# A minibinder against a Kribbella DUF5335 protein

The target is a DUF5335 family protein from Kribbella sp., and the binder is a helical miniprotein of 94 residues. Every structure and binding effect described here is inferred by computation, not observed.

Target sequence: MITTTTITEIEPDDWQAELDRLTWQHEGDYVTIEVVGASLGDQVEVDRLPFAYVTYDHKADTALIVVGGTTARLPVALRHLITRPVKVVIDQEADSLLITDSDDTTTVVRFYRGE

Starting design: SEIEKKAIKLMLKVFKKYPDKLKEFLENSDDFDPIFTADVKFLLYRVKAGLGISEEFLKQILNSKKDLIKFIKGFVKKHPGDPELKELLELVKQ

In silico complex, binder last:
Amino acid sequence: MITTTTITEIEPDDWQAELDRLTWQHEGDYVTIEVVGASLGDQVEVDRLPFAYVTYDHKADTALIVVGGTTARLPVALRHLITRPVKVVIDQEADSLLITDSDDTTTVVRFYRGE
Amino acid sequence: SEIEKKAIKLMLKVFKKYPDKLKEFLENSDDFDPIFTADVKFLLYRVKAGLGISEEFLKQILNSKKDLIKFIKGFVKKHPGDPELKELLELVKQ
């Protein structure tokens, strides 16, 4: 059995380029977004909505995850901001993106194929 | 509003006309809000790829009036001979 593990922690200098590439890679997908905090447990913020984009702005030190705005089914763009991210992980096997902020809160984005 | 719909149509036309030059201008500037920058970069990607975007998303960009006016005004200076750019600038100021 050949097991391929594609879990990659992205260096901060590469966050913007890699998150832009994820946006292109997941065109047309749906996402679930969960927020996991040390004191709050698992909170589902977005349940299978149309993915728009994900990016990182180094000037503001902020990651931005956006759903909606691309189809008539969800015409309003909904934005999830993560300030002062400290770790970005891409798990290609699980089709997921994990972003941990300076408060040790982790946002988990899972991608699902759309039509 | 009719003015808003007219501005959206012209903005899309202009963005289809200069997608790479607008992106380059945006990326070489430090003058814009991060959300505005990300939204416009995404719009340029969608326009260049022939992908759709909602009227509500476009309205959200129009509502960033300060940054949008500054962005279009700066680009007009680099392309002074295009009347559609000047028309867009006047529409977004309203």

The binder lays its third helix across the target's strands. Its Ile35, Ala38 and Phe42 rest on a surface that includes target Ala52, Tyr53 and Leu81. Binder Asp39, Lys41 and Arg46 form salt bridges with target Arg79, Asp20 and Glu27, respectively. Farther along, binder Ser54 and the fourth helix meet the target loop around Gly69 and Pro75.

## 1. E56K

After E56K, the binder is predicted to hold the target more loosely than the starting design does. Binder residue 56, in the fourth helix, lies against target Pro75 and Val76 as either glutamate or lysine. The charge reverses, but the unchanged contacts do not explain the loss.

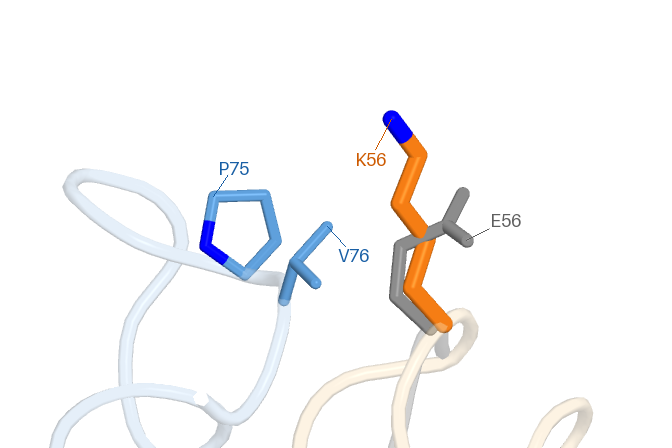
E56K beside target Pro75 and Val76, with the old side chain in gray, the new one in orange and target residues in blue. In every panel, a dashed line is a polar contact in that particular model; the discussion ignores those that don't recur across predictions.

## 2. L51A

The sequence containing L51A is expected to bind much more loosely. Binder Leu51, in the loop after the third helix, leans on target Glu27, which alanine hardly reaches. The larger side chain may shelter this edge of the interface or brace the loop.

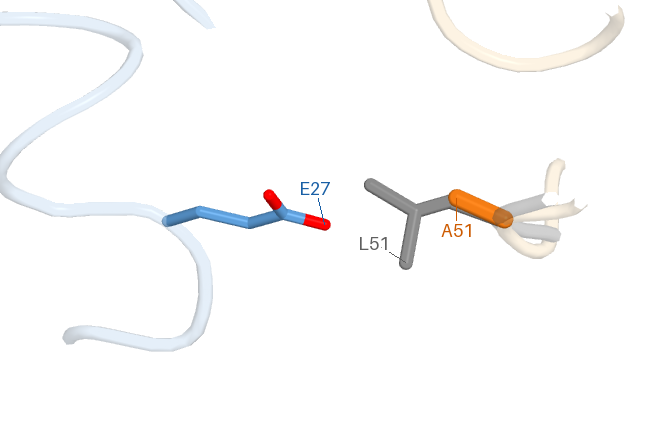
L51A near target Glu27.

## 3. P34R

Predicted binding strength for P34R is far below that of the running best. Binder Pro34, early in the third helix, sits against target Asp57 and Ala60. With arginine, no reliable bound arrangement emerges. A long, charged side chain may be hard to accommodate here, despite the nearby aspartate.

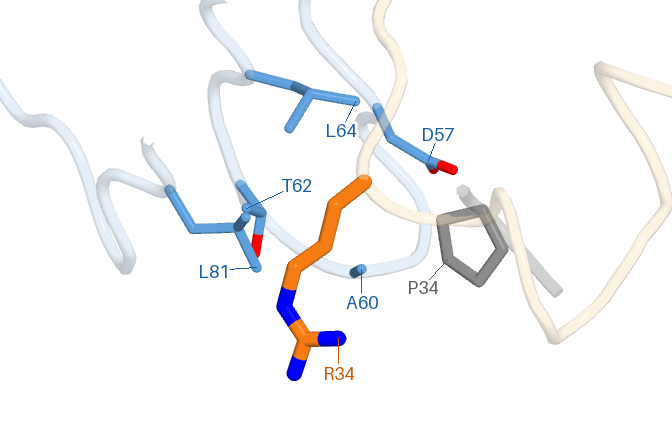
P34R laid onto the earlier pose, with target Asp57, Ala60, Thr62, Leu64 and Leu81.

## 4. R46L

Set against the running best, R46L is computed to be worse. Leucine preserves this third-helix position's contact with target Thr70 but cannot form arginine's salt bridge to target Glu27. Binder Asp39 also loses a hydrogen bond to target Tyr53. Nonpolar packing apparently cannot replace the charge pair.

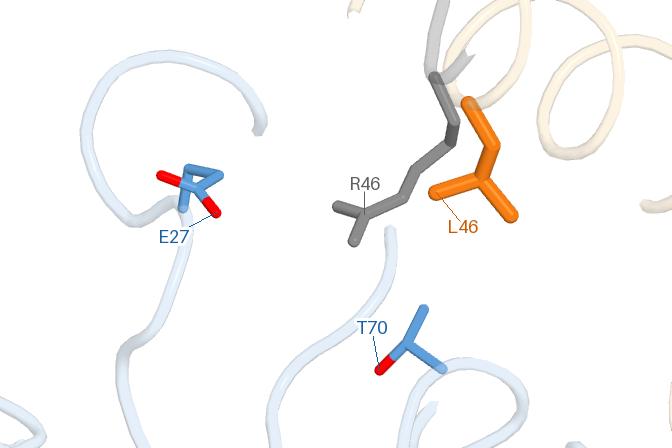
R46L with target Glu27 and Thr70.

## 5. R46E

Modeling suggests that the binder loses much of its affinity upon R46E. The complex can no longer be placed with confidence. Glutamate would face target Glu27 with a like charge, and turning attraction into repulsion plausibly costs more than merely removing it with leucine.

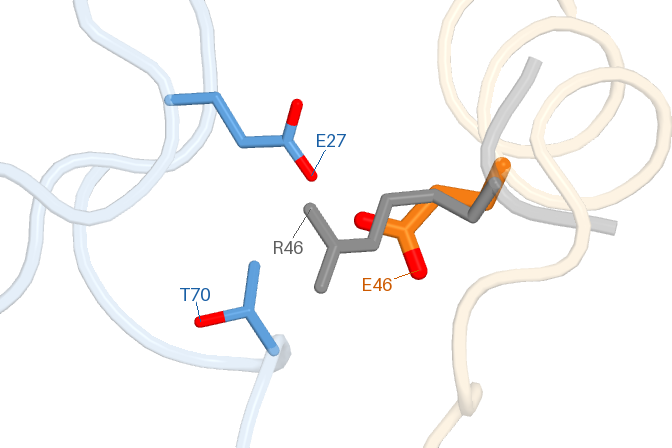
R46E with target Glu27 and Thr70.

## 6. F42D

The F42D substitution compromises predicted affinity. Binder Phe42, in the third helix, covers target Ala52, Tyr53 and Thr70. With aspartate the binder shifts, and the new side chain hydrogen-bonds to Tyr53 and pairs with target Arg79, while binder Asp39 loses a hydrogen bond to Tyr53. The new polar links seem a poor exchange for the ring.

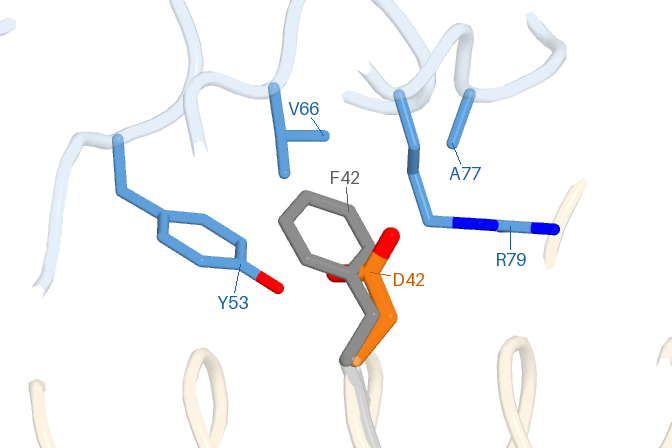
F42D with target Tyr53, Val66, Ala77 and Arg79, the old binder laid onto the new pose.

## 7. T37R

After T37R, the binder is predicted to hold the target more tightly. Binder Thr37, in the third helix, has no lasting partner. Arginine reaches target Asp57 to form a salt bridge and lies along target Lys59, probably supplying the gain by putting an idle position to work. This candidate becomes the running best.

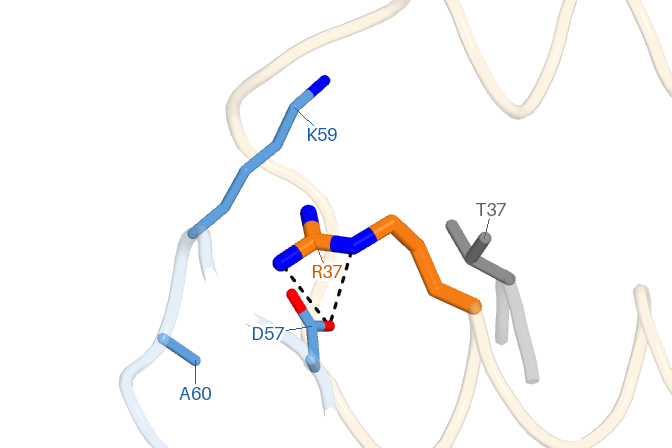
T37R with target Asp57, Lys59 and Ala60.

## 8. F42H+L62I

The sequence containing F42H+L62I is expected to bind more loosely than the running best. Histidine retains target Tyr53 but leaves Ala52 and Thr70, and binder Ser54 loses its backbone-to-backbone hydrogen bond with target Gly69. Binder residue 62, in the fourth helix, stays off the target in either form. This candidate alone cannot apportion the loss.

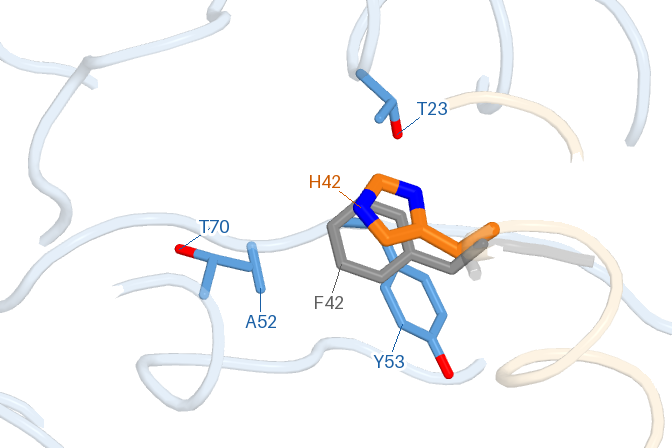
F42H, from F42H+L62I, with target Thr23, Ala52, Tyr53 and Thr70.

## 9. F42H

Predicted binding strength for F42H alone is also lower than for the running best, so a loss does not require L62I. Histidine touches target Tyr53 and Thr70 but again misses Ala52, and binder Ser54 switches its backbone partner from Gly69 to Thr70. The smaller, more polar ring appears to cover this patch less well.

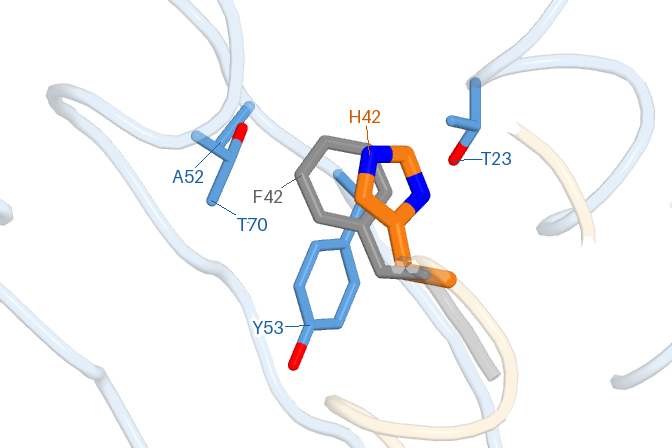
F42H alone, with target Thr23, Ala52, Tyr53 and Thr70.

## 10. F42L

Compared with the running best, F42L is computed to be far worse. Leucine meets target Ala52 and Tyr53 but not Thr70. Binder Asp39 loses its hydrogen bonds to Tyr53, and binder Lys41 its salt bridge to target Asp20. Hydrophobicity alone is apparently insufficient: phenylalanine's broad, flat ring may also keep its neighbors aligned.

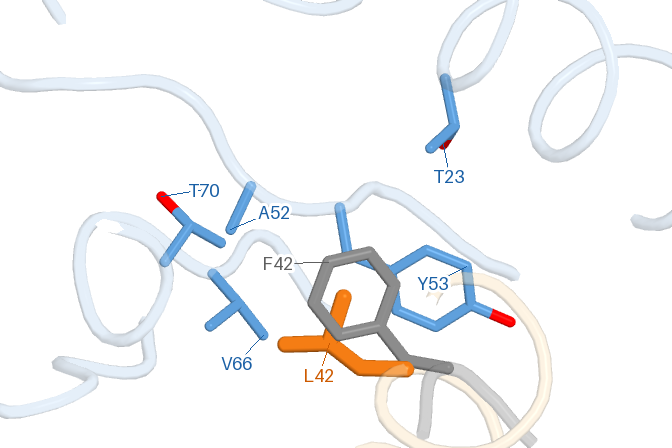
F42L with target Thr23, Ala52, Tyr53, Val66 and Thr70.

## 11. R37K

Modeling suggests a large loss of affinity upon R37K. Lysine keeps the salt bridge to target Asp57 but no longer lies along target Lys59, and binder Ile35 parts from target Leu81. Arginine's longer reach and planar tip may matter, although these changes only partly explain so steep a drop.

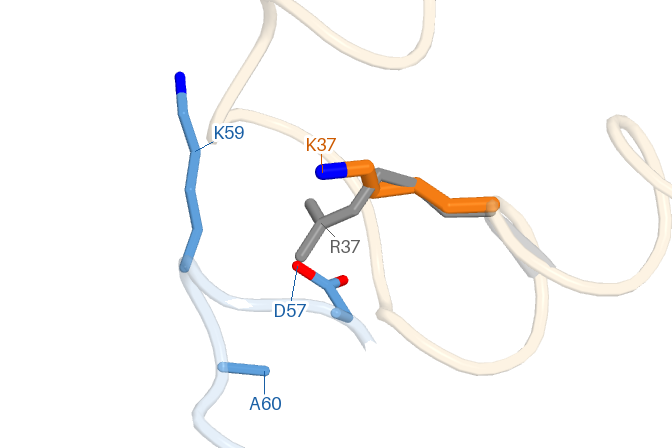
R37K with target Asp57, Lys59 and Ala60.

## 12. Y45L+F57Y

Y45L+F57Y severely compromises predicted affinity. In the third helix, Leu45 touches target Trp24 as tyrosine does. In the fourth, Tyr57 preserves phenylalanine's contacts with target Gly69 and Ala77 and adds a hydrogen bond to target Tyr53. The contacts offer no clear cause, and neither substitution can be singled out.

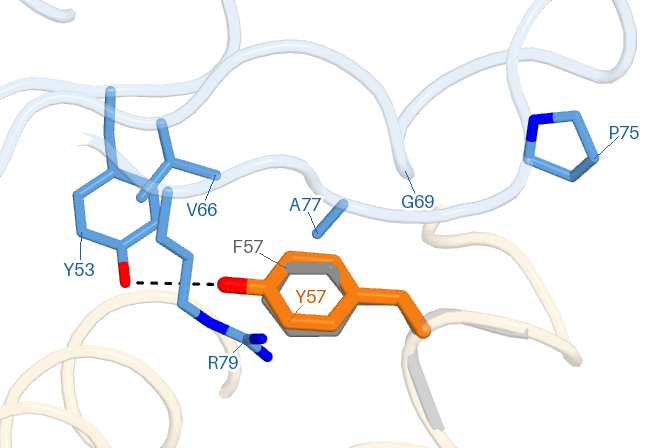
F57Y, from Y45L+F57Y, with target Tyr53, Gly69, Ala77 and Arg79.

## 13. S29V+A49K

After S29V+A49K, the binder is predicted to hold the target more tightly. Binder Ser29, in the loop before the third helix, makes a backbone hydrogen bond to target Lys59, which valine only grazes. Residue 49, in the third helix, has no stable target contact either way. The gain is unexplained by contacts and cannot be assigned to either substitution. Both join T37R in the running best.

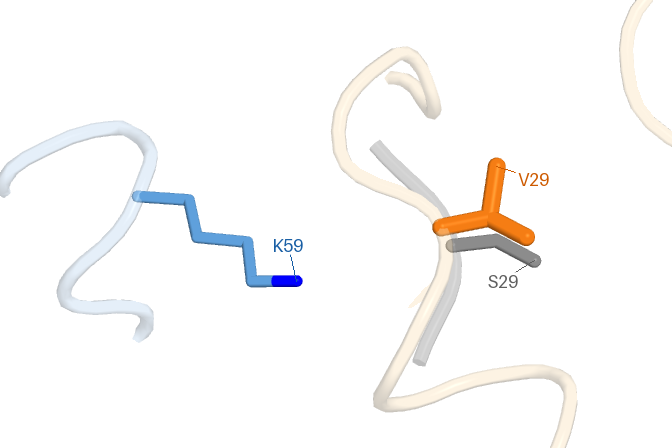
S29V, from S29V+A49K, beside target Lys59.

## 14. Q60D

The sequence containing Q60D is expected to bind about as tightly as the running best. Binder Gln60, in the fourth helix, hydrogen-bonds to target Arg79 and the backbone of Ala77. Aspartate instead forms a salt bridge with Arg79, while binder Ser54 lets go of target Pro75. The exchanges seem to cancel, and glutamine stays.

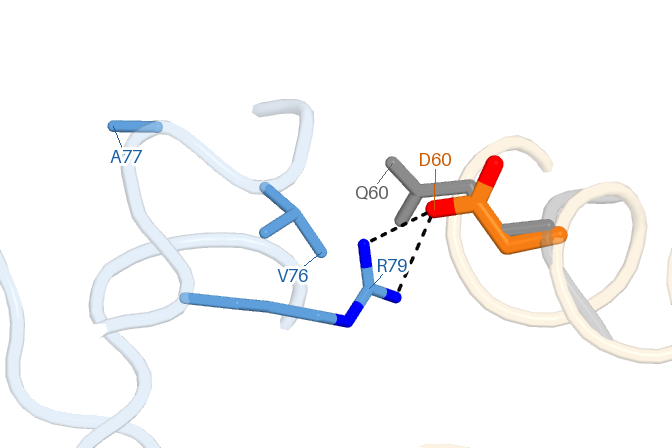
Q60D with target Val76, Ala77 and Arg79.

## 15. F57L

Predicted binding strength for F57L is lower than for the running best. Leucine abandons the ring's contacts with target Gly69 and Ala77 and only brushes Arg79. Binder Ser54 loses its backbone pairing with Gly69, and binder Glu27 approaches the like-charged target Asp20. Phenylalanine probably helps seat the binder against the target loop.

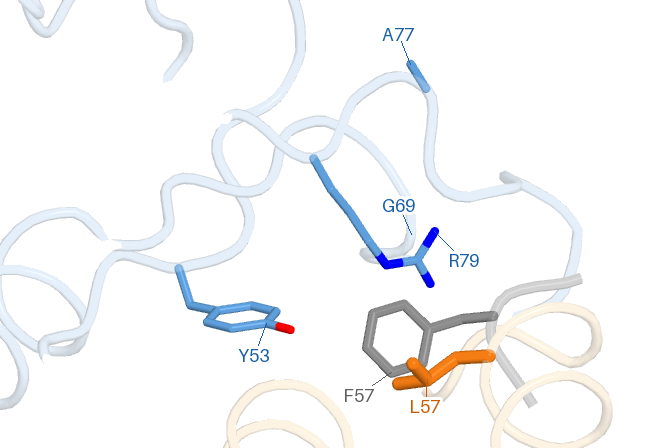
F57L with target Tyr53, Gly69, Ala77 and Arg79.

## 16. D39Y

Relative to the running best, D39Y is computed to be far worse. Binder Asp39, in the third helix, hydrogen-bonds to target Tyr53 and pairs with target Arg79. With tyrosine, no dependable placement is found. A bulky neutral ring forfeits the salt bridge and likely crowds a site suited to a short acid.

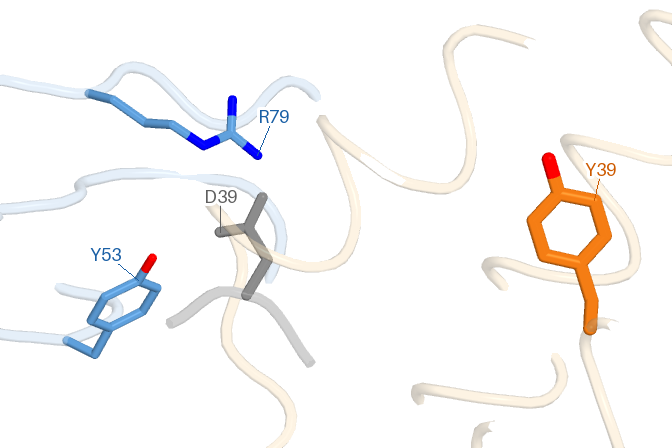
D39Y laid onto the earlier pose, with target Tyr53 and Arg79.

## 17. P34V

Modeling suggests that the binder gains affinity upon P34V. Valine retains proline's contacts with target Asp57 and Ala60, while target Leu64 now meets binder Ala38 instead of Ile35. Unlike arginine, valine is compact and nonpolar, and it may let the helix settle more comfortably, though this small rearrangement is no firm explanation. P34V joins the running best.

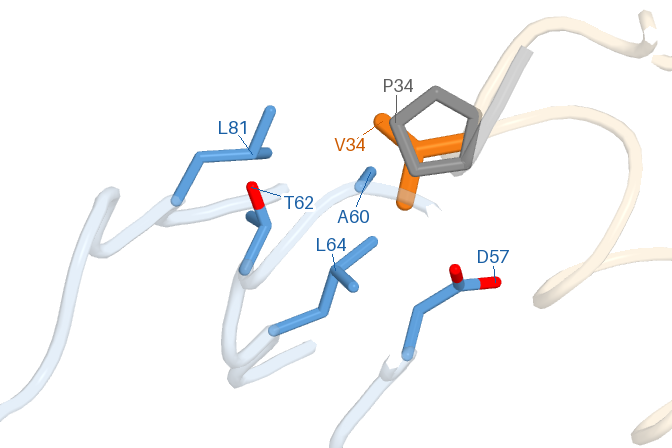
P34V with target Asp57, Ala60, Thr62, Leu64 and Leu81.

## 18. E56R+Q60F

E56R+Q60F compromises predicted affinity. Arg56 keeps target Pro75 but loses Val76, while Phe60 cannot make glutamine's hydrogen bonds to target Ala77 and Arg79. Binder Ser54 and Phe57 also shed contacts with the target loop. The loss agrees with the E56K result, but either substitution could be responsible.

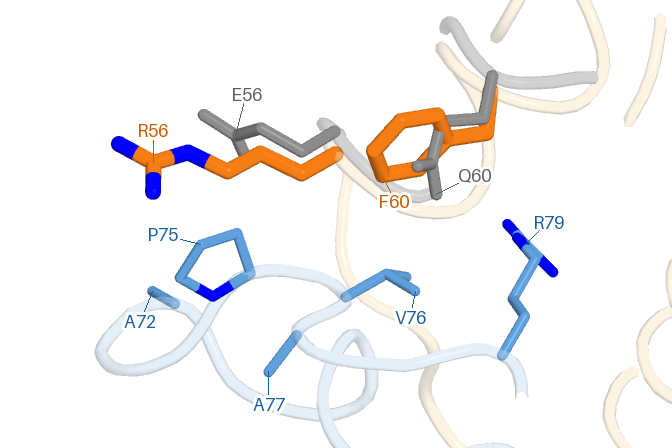
E56R+Q60F with target Ala72, Pro75, Val76, Ala77 and Arg79.

## The final design and what the target wants

The best design overall is candidate 17, carrying S29V+P34V+T37R+A49K. It is predicted to bind far better than the start, with a confidently modeled interface.

Final design: SEIEKKAIKLMLKVFKKYPDKLKEFLENVDDFDVIFRADVKFLLYRVKKGLGISEEFLKQILNSKKDLIKFIKGFVKKHPGDPELKELLELVKQ

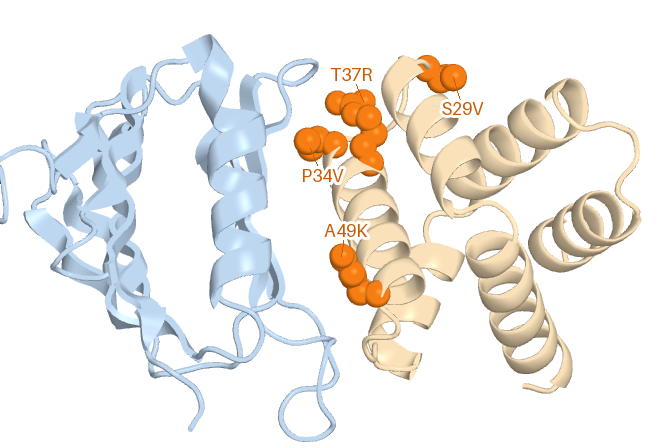
The whole final complex, with the target in pale blue, the binder in pale orange and side chains that differ from the start as orange spheres.

The predictions favor a third helix that combines a nonpolar center with matched charges. Binder position 42 wants phenylalanine over target Ala52, Tyr53 and Thr70, and position 39 a short acid beside target Tyr53 and Arg79. Arginine is favored at 46, facing target Glu27, and at 37, facing target Asp57, where lysine is no substitute. Position 34 suits a compact nonpolar residue, with valine ahead of proline.

Beyond that helix, the predictions favor leucine at binder position 51, glutamate at 56 and phenylalanine at 57. Position 60 accepts glutamine or aspartate as a polar partner for target Arg79. Val29 and Lys49 are supported only as a pair.

The changes they disfavor are smaller side chains at binder positions 42, 51 and 57, a bulky ring at 39, arginine at 34, lysine at 56 and loss of the positive charge at 46, especially its replacement by an acid.